Minibinder design against Modifier of suppressor tRNAs

This site on Modifier of suppressor tRNAs poses a problem of mixed chemistry. Its mostly helical surface sets aromatic and aliphatic side chains among polar groups and charges of both signs, so a binder has to cover nonpolar patches while accommodating their polar neighbors. All structures and outcomes described here are computed, and none has been measured in the lab.

Target sequence: MKVIDYMKKYPNAYACACVERSHTTPNYVNHLNHRALATFINAGSWDKVEELISSADYYKPLEGVVLVAADYMDDENEDRWMAYDAYQSGEIV

Starting minibinder, 92 residues: SEREEKLRRMEETAEEMREIAERIGSPNAHQVAVILRLALEVAREAKSLETLRAVYDEFESIVEEMREVLSAGVETPEEFDVAIEAYGEKHR

Modelled complex:
């Protein structure tokens, strides 16, 4: 299962995580990537979410977002860790 | 209509930002231009006026921030990178 599939399953969790990461990231362009990602998730524009992730690859916007999204899921939810593993294996799309 | 006006403004601004990013040549400026182009495409696909407004407002907020970054007289990739990080430090 790709990271995008987990985002579609938990769109609110990932949008909230993106907003939270935008406040903590020191790199300003990555701050903008996080804001845009949250906006596109909330708009339900999944092909644009996917395209943004691909365009921002060298900033790695999902790594911190996947971990923070866990705060908006059940404590025993394995999907957050499986999404992280998918990201690390290069199955972003 | 509100939709037509917002989309027209987004189209004009996204093209302006693309041209600025091309002139500067910074990968960071290019990424901002990509963000704005994708936001325009999301706005074009919006199923409700509420969604369009949300996307438009974020687009305009980012543009306003970029105009402040550029107000320092940015001409080179290095100047852009310095200016955008300075903006981030100031508004963190």
């Amino acid at each position: 299962m790709k990271v995008i599939d987990y985002m579609k399953k938990y769109p609110n969790a990932y949008a909230c995580a993106c907003v939270e990461r935008s406040h903590t990231t020191p790199n300003y362009v990555n701050h903008l990537n996080h804001r845009a990602l949250a906006t596109f998730i909330n708009a339900g524009s999944w092909d644009k979410v996917e395209e943004l992730i691909s365009s921002a690859d060298y900033y790695k916007p999902l790594e911190g977002v996947v971990l923070v999204a866990a705060d908006y899921m059940d404590d025993e939810n394995e999907d957050r860790w499986m999404a992280y593993d998918a990201y690390q294996s290069g199955e972003i799309v | 209509s509100e939709r037509e006006e917002k989309l027209r403004r987004m189209e004009e601004t996204a093209e302006e930002m693309r041209e600025i990013a091309e002139r500067i040549g910074s990968p960071n400026a290019h990424q901002v231009a990509v963000i704005l182009r994708l936001a325009l495409e999301v706005a074009r696909e919006a199923k409700s006026l509420e969604t369009l407004r949300a996307v438009y407002d974020e687009f305009e907020s980012i543009v306003e921030e970029m105009r402040e970054v550029l107000s320092a007289g940015v001409e080179t990739p290095e100047e852009f990178d310095v200016a955008i990080e300075a903006y981030g430090e100031k508004h963190r």

The binder's second helix runs from the target's Val29 toward Phe40 and Lys48, while its third and fourth helices reach the target's Tyr28. Each candidate is made from, and compared with, the best design so far, called the template. Mutations are always in the binder, and the partners named for a binder residue belong to the target.

The first candidate is Glu41Ser + Val42Leu + Glu58Lys. Glu41 forms a salt bridge with Lys48, Val42 rests against Phe40, Ser45 and Lys48, and Glu58 pairs with Arg35 and touches Thr39. Predicted affinity decreases sharply. Leu42 still meets Phe40, but Ser41 cannot form a salt bridge and Lys58 only grazes Thr39. Losing two charge pairs may contribute, though the three effects cannot be separated.

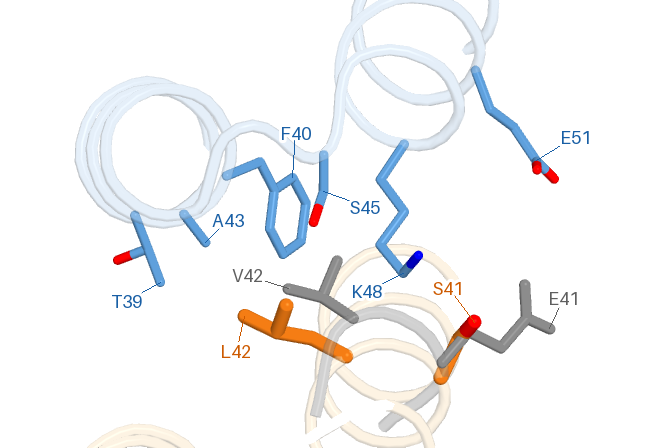
Val42Leu and Glu41Ser near the target's Phe40 and Lys48, with old side chains gray, new ones orange and target residues blue. Dashes in these pictures mark polar contacts in a single prediction; the discussion ignores those that don't recur across predictions.

Asn28Val + Glu41Tyr + Val42Tyr replaces an asparagine lying against Val29 and two neighbors that contact Lys48. It comes out far behind in the prediction. No reliable binding pose emerges, so crowding by the adjacent tyrosines is only a guess.

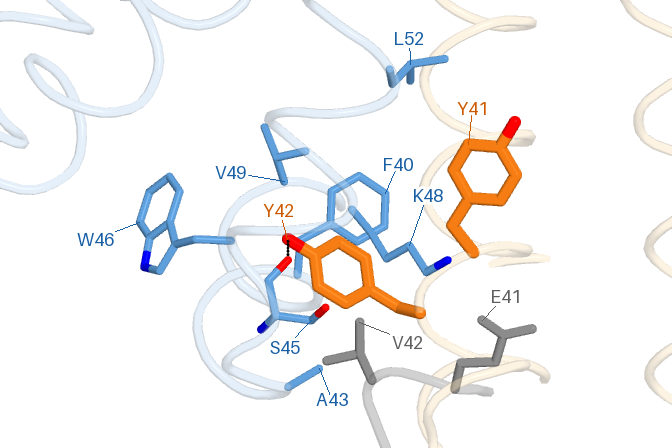
Val42Tyr and Glu41Tyr with the target's Phe40, Ser45 and Lys48.

Ile35Leu moves a branch point in a side chain that sits against Leu32, Asn33 and Ala36. Computed binding goes down steeply. Leu35 keeps Leu32 and Ala36 but trades Asn33 for the target's Leu62, and the binder's Glu41 loses its salt bridge. Since the two isomers are similarly hydrophobic, shape probably matters here.

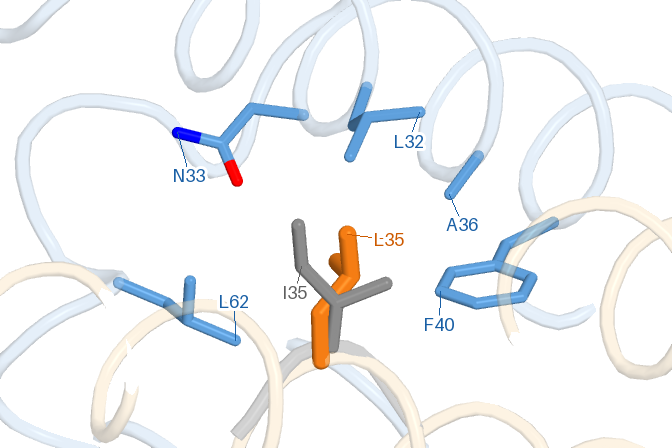
Ile35Leu near the target's Leu32, Asn33 and Ala36, with the old binder laid onto the new pose.

Glu41Arg reverses a charge that pairs with Lys48 but also lies near the like-charged Glu51. The mutation is predicted to diminish binding. Arg41 bridges to Glu51, yet it puts positive charge beside Lys48, and the binder's Arg37 loses its own bridge to Glu51. The new pair seems merely to displace an existing one while giving up the attraction to the lysine.

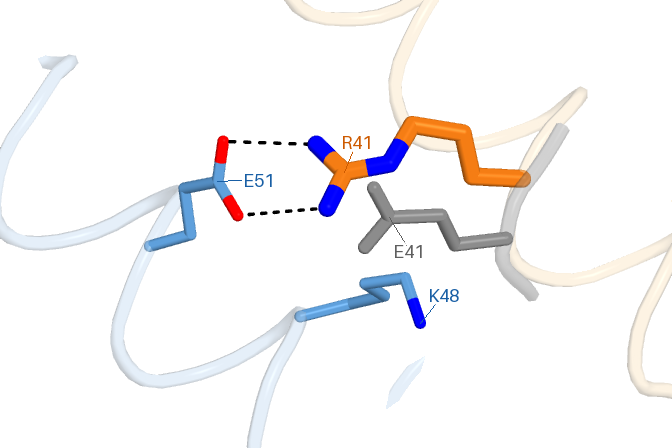
Glu41Arg with the target's Lys48 and Glu51.

Val42Leu, now alone, lengthens the side chain that touches Phe40, Ser45 and Lys48. Predicted affinity decreases. Of those partners, Leu42 retains only Phe40, suggesting that the compact valine fits this corner better.

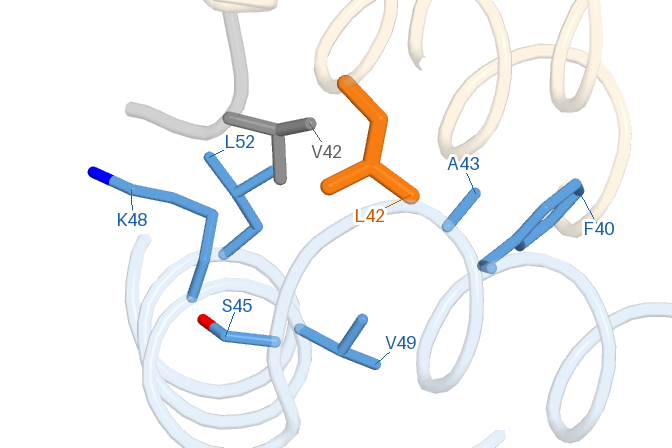
Val42Leu among the target's Phe40, Ser45 and Lys48.

Glu45Trp puts a large ring in place of an acid that pairs with Lys48 and lies close to Asp47. It is computed to be highly unfavorable. Trp45 leans on Gly44 and Lys48, the binder shifts, and its Gln31 loses hydrogen bonds to Asn33 and Ser55. Both the added bulk and the missing charge could be responsible.

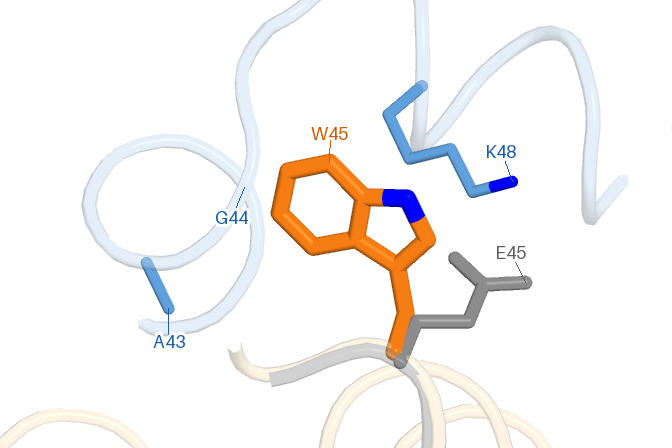
Glu45Trp near the target's Gly44 and Lys48, with the old binder laid onto the new pose.

Glu41Leu + Glu45Phe + Glu65Gln changes both acids that pair with Lys48, along with one that pairs with Arg35 and hydrogen-bonds to Tyr28. Computed binding goes far down. The prediction settles on no dependable pose, and removing three salt bridges at once is a plausible but unconfirmed cause.

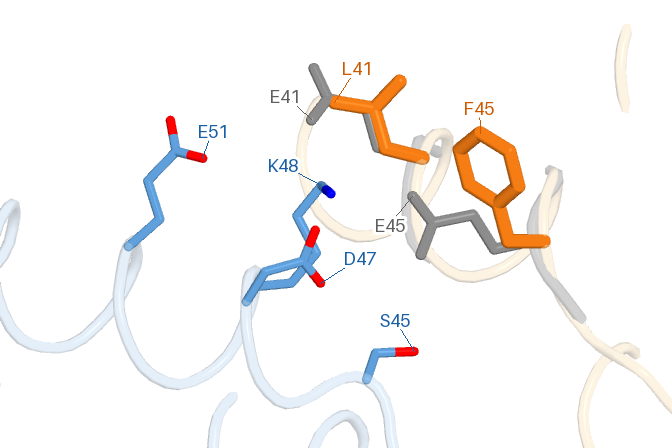
Glu41Leu and Glu45Phe near the target's Lys48, with the variant laid onto the earlier design's pose.

Gln31Tyr alters a residue that touches Val29 and Ala56 and hydrogen-bonds to Asn33 and Ser55. This candidate finishes well behind in the prediction. Tyr31 makes neither hydrogen bond and lies against Val29, Pro61 and Leu62 in a shifted pose, which also breaks salt bridges from the binder's Arg37 and Glu41. The phenol apparently fits poorly in the original arrangement.

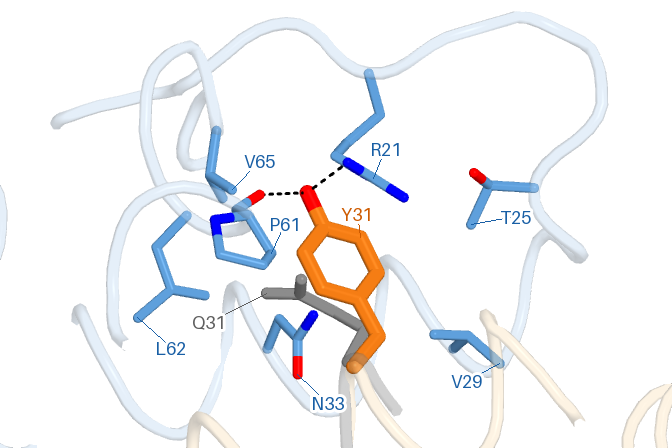
Gln31Tyr with the target's Val29, Pro61 and Leu62, the old binder laid onto the new pose.

Gln31Leu swaps the same hydrogen-bonding amide for an aliphatic group. Predicted affinity decreases greatly. Leu31 touches only Val29, so it seems to give up the bonds to Asn33 and Ser55 without adding any packing of its own in return.

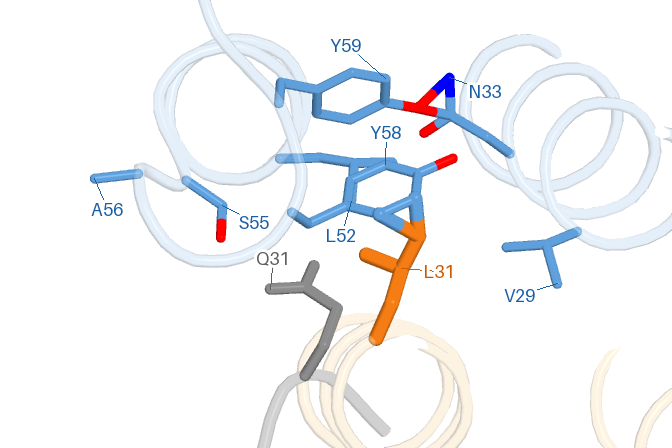
Gln31Leu near the target's Val29, Asn33 and Ser55.

In Pro27Asn + Asn28His + Glu85Ser, the original Pro27 has no lasting partner, Asn28 touches Val29, and Glu85 brushes Pro26, Asn27 and Tyr28. The combination is computed to be unfavorable. His28 moves to Thr25 and Pro26, Asn27 stays out of contact, and Ser85 grazes Pro26. The binder's Arg92 loses a hydrogen bond to the Thr25 backbone, but no single cause stands out.

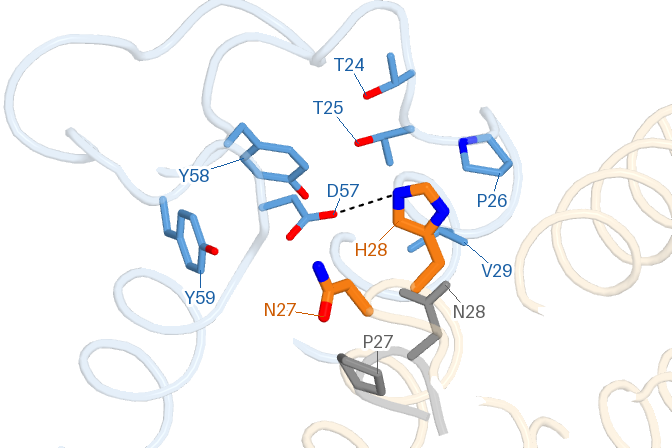
Asn28His and Pro27Asn near the target's Thr25, Pro26 and Val29.

Gln31Phe + Leu38Trp + Glu58Ser changes the amide bonded to Asn33 and Ser55, a leucine nestled among Phe40, Lys48, Glu51 and Leu52, and the acid paired with Arg35. Predicted affinity increases, and this candidate becomes the template. Phe31 lies against Val29, Asn33 and Leu52, Trp38 keeps the leucine's partners, and Ser58 hydrogen-bonds to Thr39. That new bond may help, but the gain can be assigned only to the set.

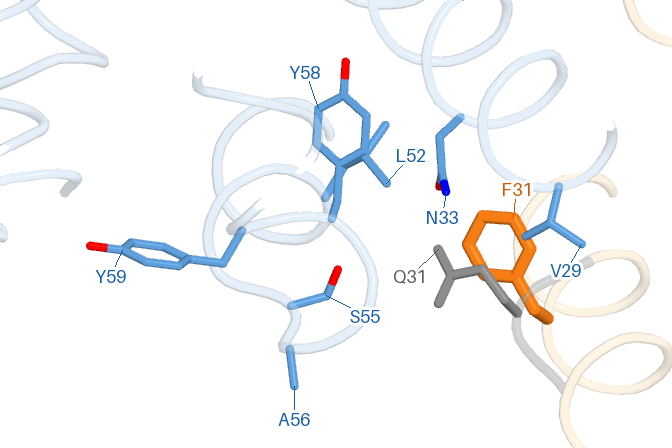
Gln31Phe with the target's Val29, Asn33 and Leu52.

Phe31Glu + Trp38Phe + Arg92Glu replaces the rings that meet Val29 and Phe40, respectively, and the terminal arginine resting on Pro26. It is predicted to diminish binding severely. Glu31 bridges to Arg21 and hydrogen-bonds to Asn33, Phe38 keeps the tryptophan's partners, and Glu92 makes no persistent contact. Partly burying a charge at position 31 could be costly, though the contacts do not establish this.

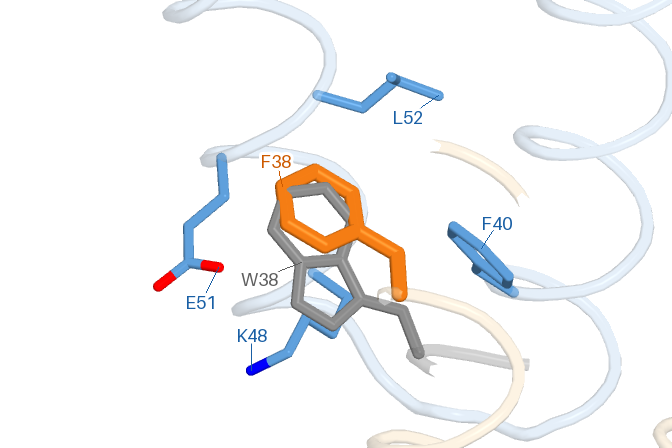
Trp38Phe among the target's Phe40, Lys48, Glu51 and Leu52.

Pro27Ala + Trp38Glu + Ser58Glu involves the noncontacting proline, the tryptophan beside Phe40 and Leu52, and the serine bonded to Thr39. Computed binding is essentially unchanged, and the template stays. Ala27 touches nothing steadily, Glu38 leaves Leu52 but keeps Phe40 and pairs with Lys48, and Glu58 regains Arg35. The salt bridges may offset the lost packing and hydrogen bond.

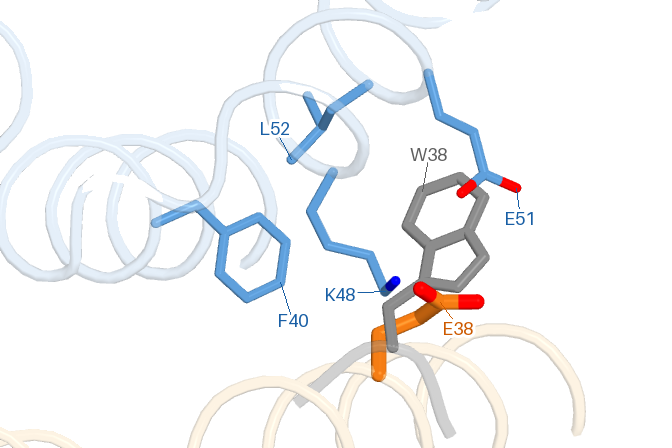
Trp38Glu with the target's Phe40, Lys48 and Glu51.

Ile84Leu reshapes a fourth-helix residue that lies against Tyr28. The prediction puts it level with the template, which is retained. Leu84 makes the same contact, suggesting that this ring accepts either branching pattern.

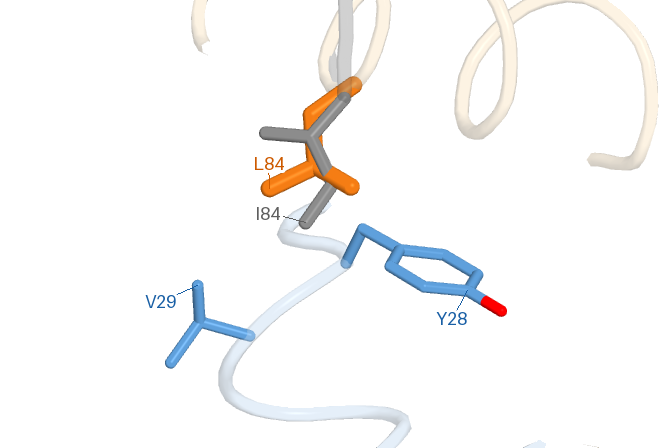
Ile84Leu beside the target's Tyr28 and Val29.

Glu41Asn + Val55Leu + Glu65Asp changes a partner of Lys48, a valine that just reaches Thr39 and Ala43, and the acid spanning Tyr28 and Arg35. Predicted affinity decreases by a wide margin. With no trustworthy pose to inspect, lost charge, added bulk and shortened reach all remain possible explanations.

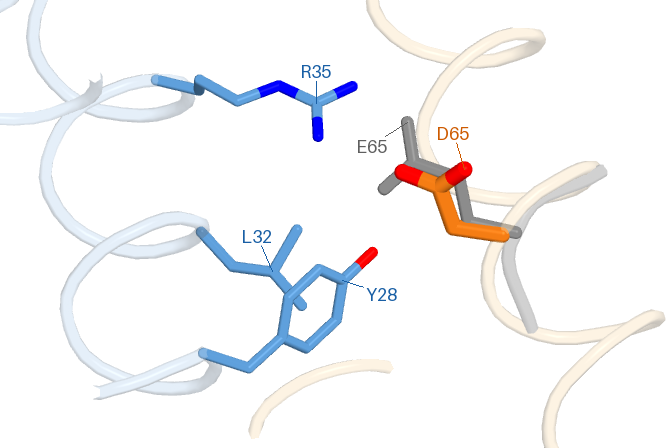
Glu65Asp near the target's Tyr28 and Arg35, with the variant laid onto the earlier design's pose.

Val55Phe alone enlarges the valine that skims Thr39 and Ala43. It is computed to be very unfavorable, and the binder has no well-defined placement. One inference is that the valine's light contact does not signal room for a larger side chain.

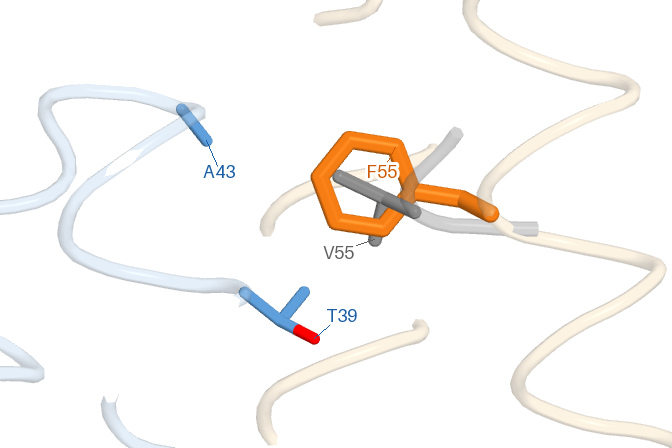
Val55Phe with the target's Thr39 and Ala43.

Phe31Gln puts the starting amide in place of the ring lying against Val29, Asn33 and Leu52. Computed binding goes up, making this the new template. Gln31 keeps Val29 and hydrogen-bonds to Asn33, and the binder's Ile35 regains its contact with Asn33. A neutral polar group appears to suit this spot, and the earlier triple mutation probably gained despite its phenylalanine.

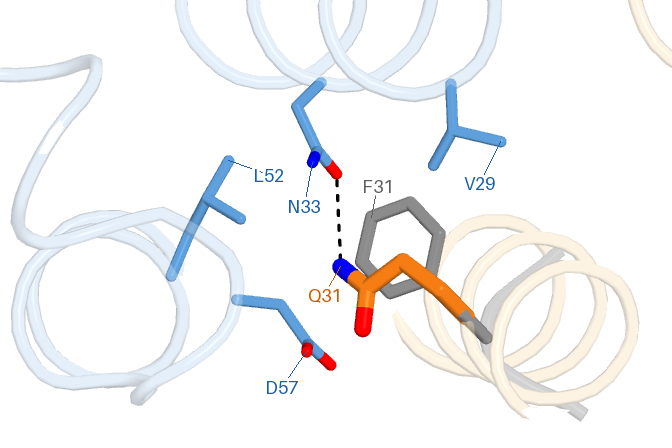
Phe31Gln near the target's Val29, Asn33 and Leu52.

Asn28Asp + Glu41Asn + Tyr87Arg alters residues that meet Val29, Lys48 and Tyr28, respectively. The candidate comes out behind in the prediction. All three partners remain, and Arg87 adds a hydrogen bond to Tyr28. However, Asn41 cannot form the salt bridge, and the binder's Arg92 loses its bond to the Pro26 backbone. Either loss might contribute.

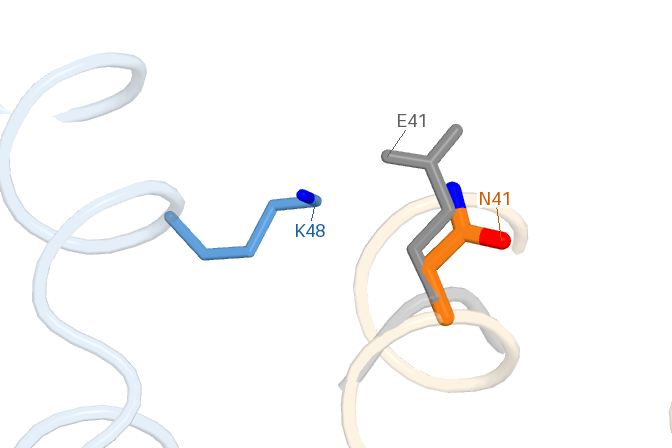
Glu41Asn beside the target's Lys48.

Trp38Leu + Ser48Thr + Lys90Glu changes the tryptophan among Phe40, Lys48, Glu51 and Leu52, plus two binder residues with no steady partners. The set is predicted to boost binding and is carried forward. Leu38 touches Phe40, Glu51 and Leu52, while the binder's Thr48 and Glu90 still make no regular contact. Its Asn28 gains a hydrogen bond to Tyr59, and its Gln31 one to Ser55. The smaller leucine may let the helix seat better, though indirect effects of the other two mutations cannot be excluded.

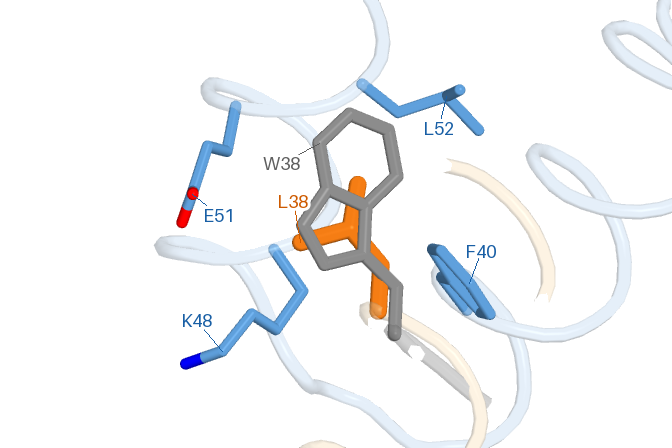
Trp38Leu with the target's Phe40, Glu51 and Leu52.

That candidate is the best design overall. It comes out far ahead of the start in the prediction, with a confidently modelled interface. Because positions 31 and 38 return to their original residues, its net mutations are Ser48Thr + Glu58Ser + Lys90Glu.

Final sequence: SEREEKLRRMEETAEEMREIAERIGSPNAHQVAVILRLALEVAREAKTLETLRAVYDSFESIVEEMREVLSAGVETPEEFDVAIEAYGEEHR

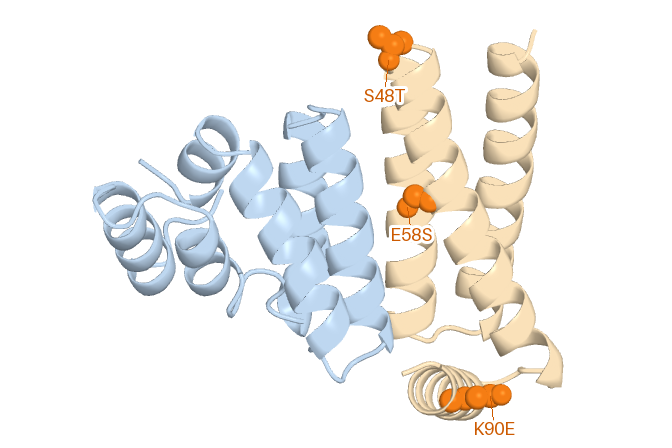
The whole final complex, with the target pale blue, the binder pale orange and side chains that differ from the start as orange spheres.

For this target, the predictions favor a second helix that combines closely fitted hydrophobic residues with specific polar ones. Binder position 31 is best served by glutamine, which hydrogen-bonds to the target's Asn33 and Ser55. Isoleucine at 35, against Leu32, and valine at 42, against Phe40, are both preferred to leucine. Position 38 appears more tolerant, with leucine covering Phe40 and Leu52 in the best design. Glutamates at 41 and 45 complement the target's Lys48, and every candidate that replaces either has lower predicted affinity.

On the binder's third and fourth helices, the predictions favor keeping a small residue at 55 and allow isoleucine or leucine at 84 against the target's Tyr28. The best design also uses Ser58 to bond with Thr39, Glu65 to bridge Tyr28 and Arg35, and Tyr87 to meet Tyr28, although none of these is tested alone. The changes the predictions most clearly discourage are nonpolar or aromatic residues at binder position 31, large rings at 45 or 55, and a positive charge at 41 beside the target's Lys48.